A protein surface rich in leucine, valine and methionine poses a problem of shape. Such side chains offer no hydrogen bonds, so a binder has to cover them closely while also accommodating the charged and polar groups nearby. The surface here belongs to an ArnR1-like winged helix-turn-helix domain-containing protein from Thermoprotei.

Target sequence: MWVLSSAVQVLLNRIKAPTEYEDDVVSKALILLAEKKLTRRQKEVLLKIYEIGSYKSMTGLARKIAKELDIPLSTAKWYLKEFRDMMLLRGGTAEEKGVKCSLTPAGIIIAKYLKKVM

The starting design is an 87-residue minibinder that meets the target with its third and fourth helices.

Starting sequence: DKLEAAYKAVVKTAGKDDDKKFEKAAKAFEKELKKQGDKVLTKYMAKAQADYSDTKKNKKPGDKEAERALKRYKKLIMIILRLLMAQ

The two are predicted to dock like this:
């Protein structure tokens, strides 16, 4: 038997989620993940992707991120790969013809939160 | 792989009127997931969110399978969250 609801529920109740997510445990779980597991730099990159929206290719998006955040291209590519591996980013590869590179629904939930608190 | 197969078993049982099959699949999934780092745990939270969202979007009034699945996906997401917070 878990005591899941005692400790984790306290953390979930302390999240100041956007109004549209206030009663959504699923969205709150993603927000708590972002607060506890993403670095400041990862949050900045994710939010920038959200502001850009979709892009034709992952490589093109990496170039735009590198320019806008004044970081090396290799560093931008590394962040985007990490987000893809976490399923926060999708599309923009040769294997996904015609699918633009953009945030997944989970990525959008986190980015909307970050926009409000950053 | 073993983790993905375990996740698919959770999804397959999420809507069924058989608590024991779901709990067995969920326990097997958690066992495999405990071996993973934060990046993989994040991946599966995103996958569970997508399956929850798809089920909610396609749900018709009175759909017992969908209602059951939604409740169980929330439980799955809480399992994943607990593992993430323990690391």
């Amino acid at each position: 038997m878990w005591v899941l609801s005692s400790a984790v529920q306290v953390l979930l109740n302390r999240i100041k989620a956007p109004t549209e997510y206030e009663d959504d445990v699923v969205s709150k779980a993603l927000i708590l993940l972002a607060e506890k597991k993403l670095t400041r730099r990862q949050k900045e990159v994710l939010l920038k992707i959200y502001e850009i929206g979709s892009y034709k290719s992952m490589t093109g998006l990496a170039r735009k991120i590198a320019k806008e955040l004044d970081i090396p291209l290799s560093t931008a590519k590394w962040y985007l790969k990490e987000f893809r591996d976490m399923m926060l980013l999708r599309g923009g590869t040769a294997e996904e013809k015609g699918v633009k590179c953009s945030l997944t629904p989970a990525g959008i939930i986190i980015a909307k939160y970050l926009k409000k608190v950053m | 792989d073993k983790l993905e197969a375990a996740y698919k078993a959770v999804v397959k049982t999420a809507g069924k009127d058989d608590d024991k099959k779901f709990e067995k699949a969920a326990k097997a999934f958690e066992k495999e997931l405990k071996k993973q780092g934060d990046k993989v745990l994040t991946k599966y939270m995103a996958k569970a969110q997508a399956d929850y969202s798809d089920t909610k979007k396609n749900k018709k009034p009175g759909d017992k399978e969908a209602e059951r699945a939604l409740k169980r996906y929330k439980k799955l997401i809480m399992i994943i969250l607990r593992l993430l917070m323990a690391q």

All structures and effects of sequence changes described here are computed predictions, not measurements. Each mutant carries two binder edits and is compared with the baseline, the best design up to that point.

Do T42V and Q49W, both in helix 3, damage the interface?

Result: Yes, predicted binding suffers badly. Val42 touches the target's Leu33 and Met86, just as threonine does. Trp49 keeps glutamine's contacts with the target's Val26, Leu30 and Ile109, adds Pro105 and Ala106, and hydrogen-bonds to Ser27. Elsewhere, binder Ala46 loses the target's Met87, so the large ring may gain its contacts at the expense of the surrounding fit.

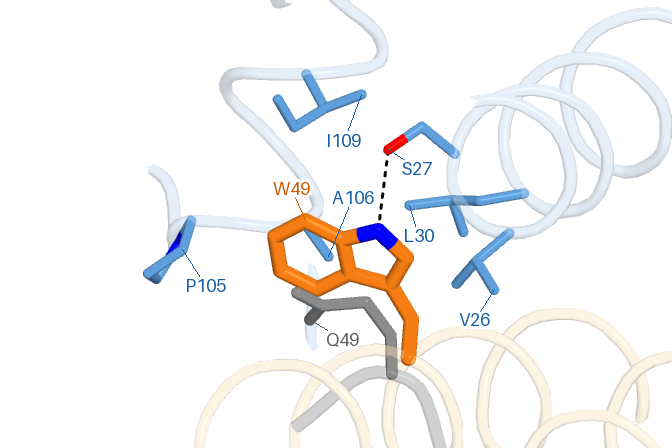
Q49W near target Val26, Ser27 and Leu30, with the old side chain gray, the new one orange and target residues blue. In every panel, a dashed line is a polar contact in that particular model; the text follows the consensus of the predictions, so the two can differ.

Are A26V and M78L expected to enhance or reduce affinity?

Result: They are expected to enhance it, and this mutant becomes the baseline. Position 26, in helix 2, makes no lasting target contact with either side chain. In helix 4, Met78 touches the target's Leu4, Leu12 and Val25, while Leu78 keeps only Val25. The contacts don't explain the gain, though less flexible leucine may cost less to hold in place.

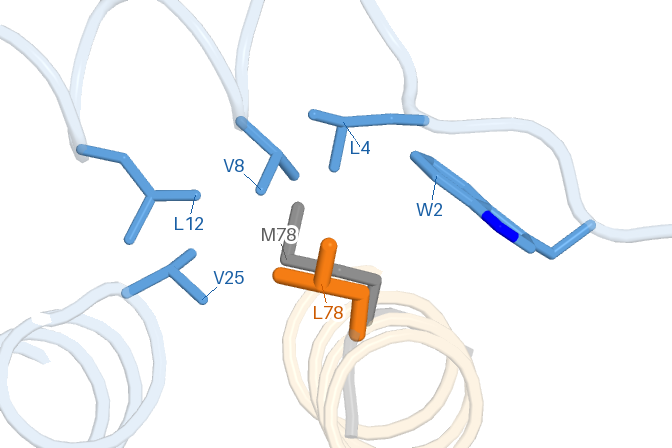
M78L beside target Leu4, Leu12 and Val25.

How do Q49W and R72H rate: helpful, harmful or neutral?

Result: Very harmful, by prediction. The mutant has no reliable bound arrangement. In this baseline, binder Gln49 lies against a nonpolar patch and hydrogen-bonds to the backbone of the target's Ala106, whereas Arg72 in helix 4 has no consistent contact. That makes tryptophan, common to two poor mutants, the likelier culprit.

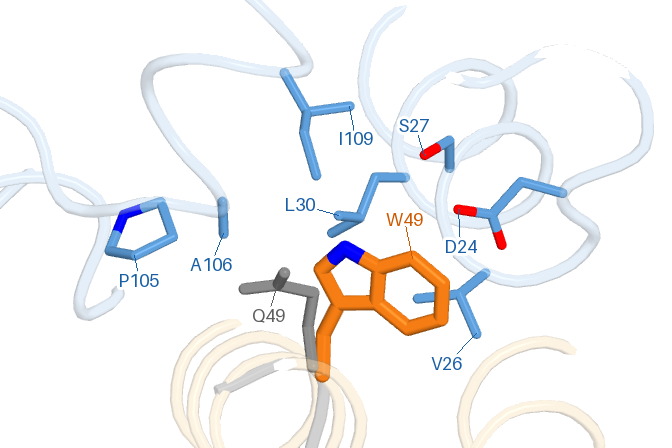
Q49W laid onto the baseline's pose, near target Val26, Leu30 and Ala106.

Are A46V and R82Q deleterious to binding?

Result: No, they are predicted to be advantageous, and both join the baseline. Val46 in helix 3 keeps alanine's contact with the target's Met87 and also reaches Ala106, although binder Gln49 loses its hydrogen bond there. In helix 4, Arg82 only grazes the target's Val3, but Gln82 settles against Trp2, Leu4 and Ser5, hydrogen-bonding to Ser5 and its backbone. A compact amide appears to suit this loop, though either edit could supply the gain.

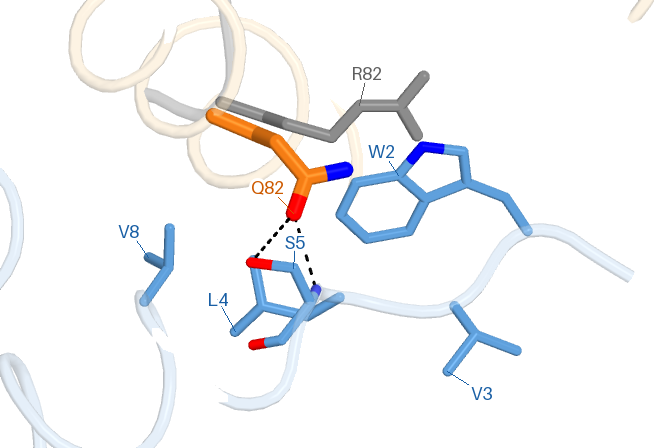
R82Q beside target Trp2, Leu4 and Ser5.

Would K47E and L78I damage the interface?

Result: Yes, binding likely suffers a great deal. Glu47 in helix 3 touches the target's Met87 as lysine does, with the charge reversed. Leu78 now rests on the target's Trp2, Leu4 and Val25, but Ile78 only brushes Leu12 and Val25. Isoleucine branches closer to the backbone, which may keep it from filling the same space.

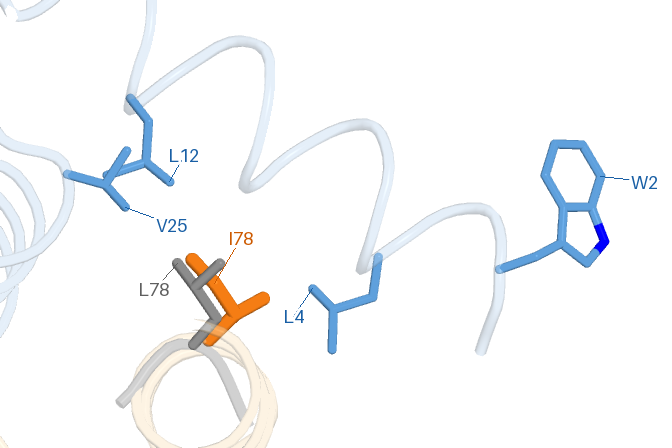
L78I among target Trp2, Leu4, Leu12 and Val25.

Should K56N and Q82L raise or lower affinity?

Result: They are expected to lower it sharply. Lys56 in helix 3 only skims the target's Tyr21 and Asp23, so asparagine has little to lose. Leu82, however, gives up both hydrogen bonds to the target's Ser5 and makes just glancing contacts. Leucine is close to glutamine in size, which points to the missing polar group.

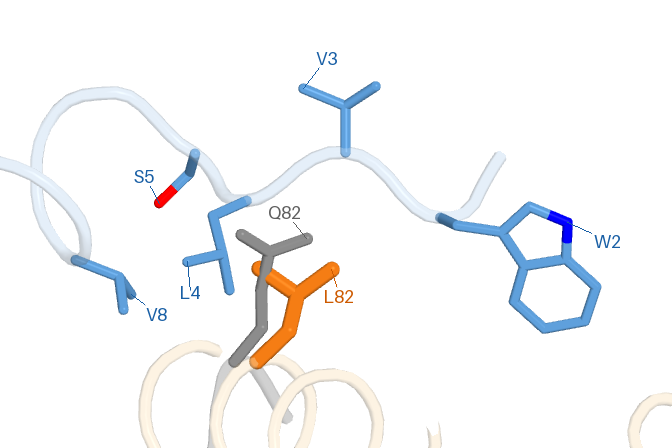
Q82L near target Val3, Ser5 and Val8.

Do D38N and Q49R help, hurt or make no difference?

Result: They are predicted to hurt severely. No dependable pose emerges. Asn38 in helix 3 lacks the charge for aspartate's salt bridge with the target's Lys37, while Arg49 brings a long, charged side chain to where glutamine meets the target's nonpolar Val26. Either could be responsible.

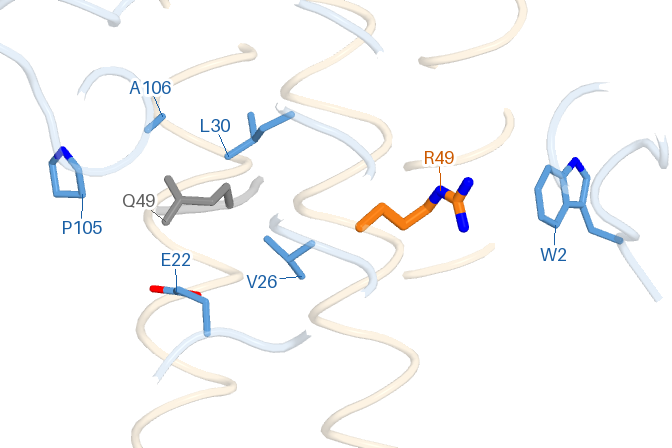
Q49R laid onto the baseline's pose, near target Val26, Leu30 and Ala106.

Are Y52K and I79V detrimental to binding?

Result: Yes, strongly so in the prediction. This mutant also lacks a convincing placement. In the baseline, Tyr52 in helix 3 covers the target's Asp23 and Val26, and Ile79 in helix 4 touches its Trp2. Trading a ring for a flexible chain and shortening isoleucine plausibly removes packing at both spots.

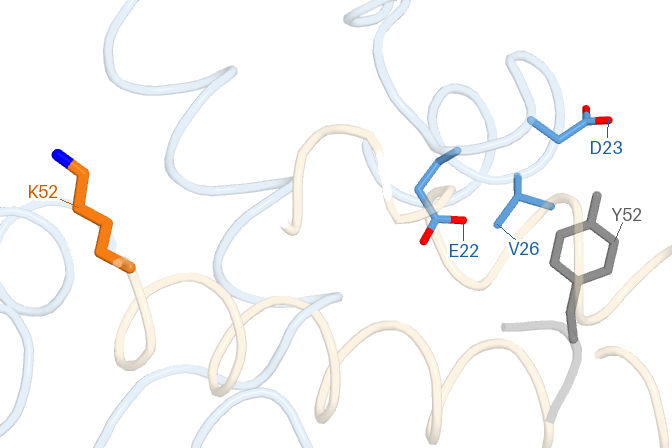
Y52K laid onto the baseline's pose, beside target Glu22, Asp23 and Val26.

Is the interface damaged by Y52R and L81F?

Result: Yes, modelled binding is much poorer. Arg52 forms a salt bridge with the target's Asp23 but abandons Val26. Phe81 in helix 4 touches the same target residues as leucine: Val8, Leu12, Ala29 and Leu32. Its binder neighbours Leu78 and Met85 both lose contacts, however, suggesting that the ring crowds this pocket. The new charge pair does not rescue the mutant.

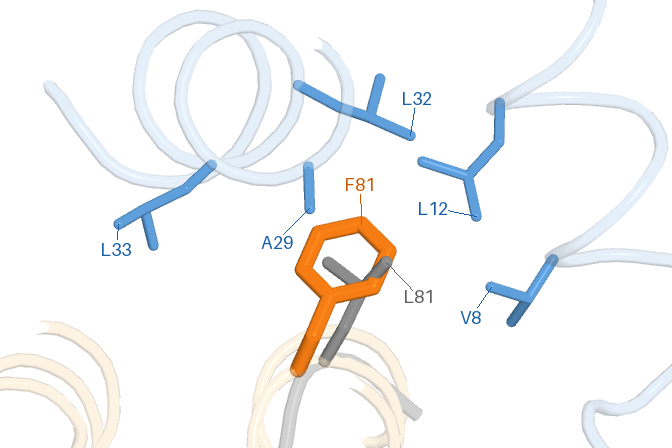
L81F among target Val8, Leu12, Ala29 and Leu32.

Are Q49G and Q82Y likely to enhance or reduce affinity?

Result: They are expected to reduce it greatly. Gly49 scarcely reaches the target's Val26, and glycine also tends to destabilize helices. Tyr82 still touches the target's Ser5 but loses Trp2, Leu4 and both hydrogen bonds. Its hydroxyl probably sits too far out to stand in for the amide.

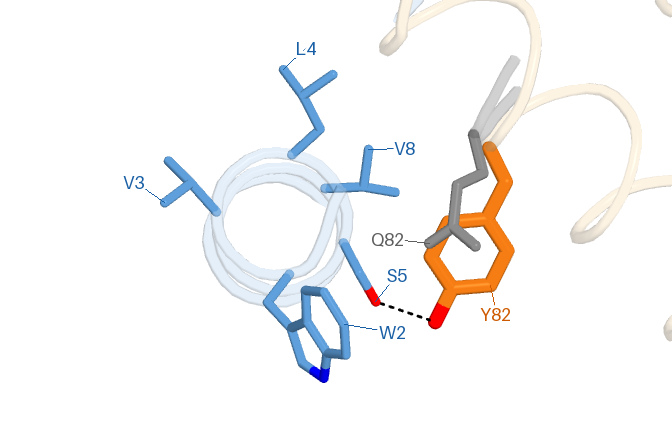
Q82Y beside target Trp2, Leu4 and Ser5.

What is the verdict on K39Y and L81I: help, harm or neither?

Result: Substantial predicted harm. Lys39 in helix 3 forms salt bridges with the target's Glu82 and Asp85, while uncharged Tyr39 touches only Met86. The binder shifts, and Ile81 ends up on the target's Pro18, Val25 and Ala29, away from Val8, Leu12 and Leu32. Losing the charge pairs or reshaping the pocket side chain could each unseat it.

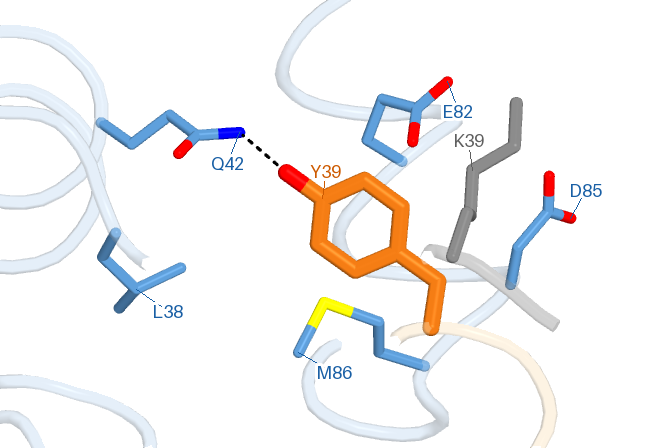
K39Y near target Glu82, Asp85 and Met86.

Are K75A and L84A, both in helix 4, deleterious?

Result: Yes, they are predicted to weaken binding. Ala75 loses lysine's contact with the target's Trp2. Ala84 still touches the target's Leu33, but leucine's packing on Lys37 and the hydrogen bond from its backbone to that residue are gone. Binder Lys39 also loses its salt bridge to the target's Glu82, so there are several possible causes.

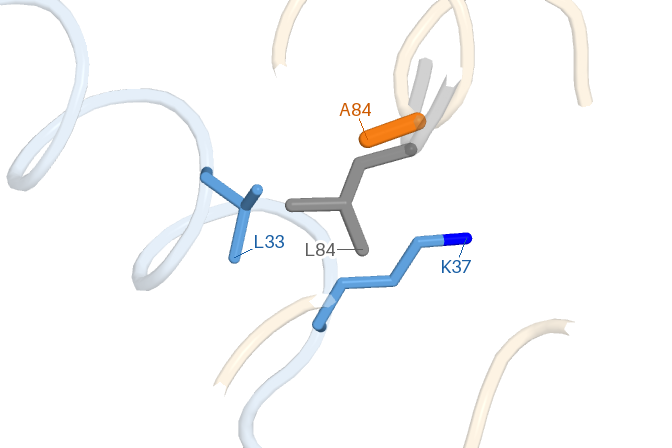
L84A beside target Leu33 and Lys37.

Do D38R and K74Q compromise the interface?

Result: Yes, binding likely suffers heavily. The mutant cannot be placed with confidence. Both edits remove a baseline salt bridge, one from Asp38 to the target's Lys37 and one from Lys74 in helix 4 to the target's Asp23. Arg38 may also repel Lys37.

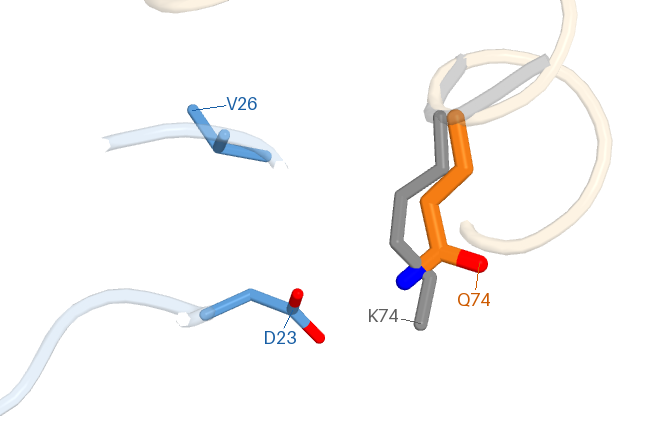
K74Q laid onto the baseline's pose, near target Asp23 and Val26.

Are K47L and L84I expected to strengthen or weaken binding?

Result: They are expected to do neither, and the baseline stays. Leu47 touches the target's Met87 more lightly than lysine does, while Ile84 preserves leucine's contacts with the target's Leu33 and Lys37, including the backbone hydrogen bond. Binder Lys74 loses its salt bridge at no evident cost, which casts more suspicion on D38R in the previous mutant.

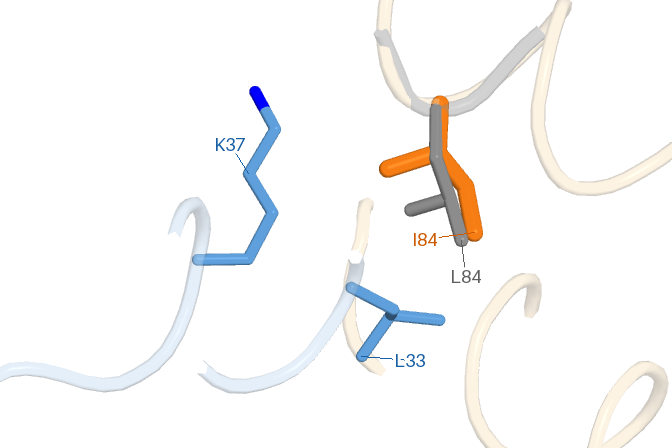
L84I against target Leu33 and Lys37.

How do T42V and L84A rate: helpful, harmful or neutral?

Result: Helpful, by prediction, and this becomes the baseline. Val42 replaces threonine's hydroxyl with a methyl group, plausibly a better match for the target's Leu33 and Met86, which both side chains touch. Ala84 no longer packs against the target's Lys37 but this time keeps the backbone hydrogen bond, and binder Leu81 picks up the target's Leu33. Each edit also appears in a poorer mutant, so the edit it is paired with evidently matters.

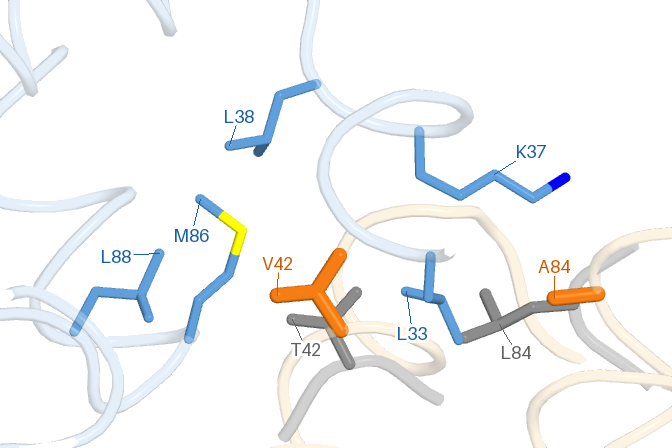
T42V and L84A near target Leu33, Lys37 and Met86.

Are V46M and Q82L deleterious to binding?

Result: Yes, they are predicted to be highly deleterious. Met46 extends valine's contacts to the target's Leu30, Leu88 and Ile110. Leu82 touches the target's Leu4 and Val8 but again forfeits the Ser5 hydrogen bonds, and binder Lys75, Leu78 and Ile79 all lose the target's Trp2. Detachment from that loop may outweigh anything methionine adds.

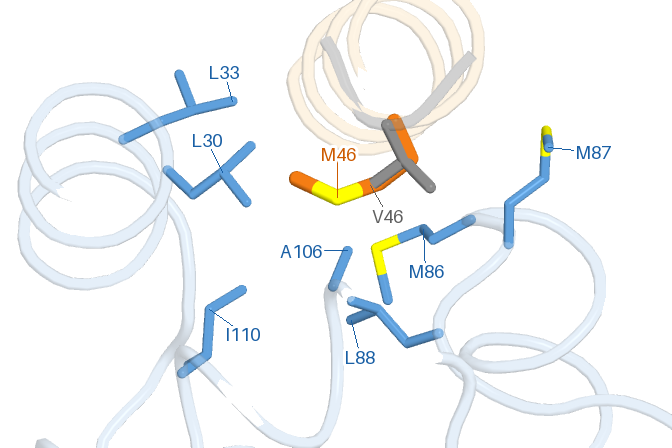
V46M among target Leu30, Met87, Leu88, Ala106 and Ile110.

The best design overall carries A26V, T42V, A46V, M78L, R82Q and L84A. Its predicted binding is far better than the starting design's, and its interface is modelled with confidence.

Final sequence: DKLEAAYKAVVKTAGKDDDKKFEKAVKAFEKELKKQGDKVLVKYMVKAQADYSDTKKNKKPGDKEAERALKRYKKLILIILQLAMAQ

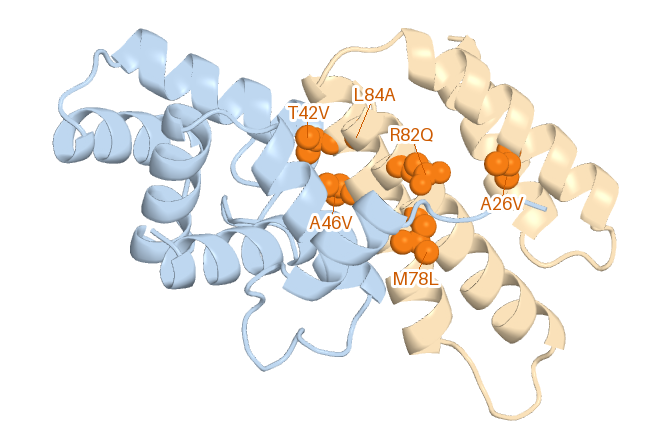
The final complex, with the target pale blue, the binder pale orange and side chains that differ from the start as orange spheres.

For this target, the predictions favor a close-fitting aliphatic core, though paired edits leave individual contributions uncertain. On helix 3, Val42, Met45 and Val46 cover the target's Leu30, Leu33, Met86 and Met87, while Gln49 and Tyr52 meet its Val26. On helix 4, Leu81 and Met85 fill the region around the target's Val8 and Leu32, and Leu78 and Ile79 rest on its Trp2. Position 84 accepts alanine or isoleucine in designs that keep its backbone hydrogen bond.

Around that core, the predictions favor specific polar partners: Gln82 for the target's Ser5, an acid at 38 for its Lys37, and lysine at 39 for its Glu82 and Asp85. A salt bridge to the target's Asp23 seems dispensable. They argue against tryptophan, arginine or glycine at 49, a positive charge replacing the ring at 52, isoleucine at 78 or 81, phenylalanine at 81, and leucine or tyrosine at 82. Touching more of the target is no guarantee of better predicted binding when neighbouring contacts are lost along the way.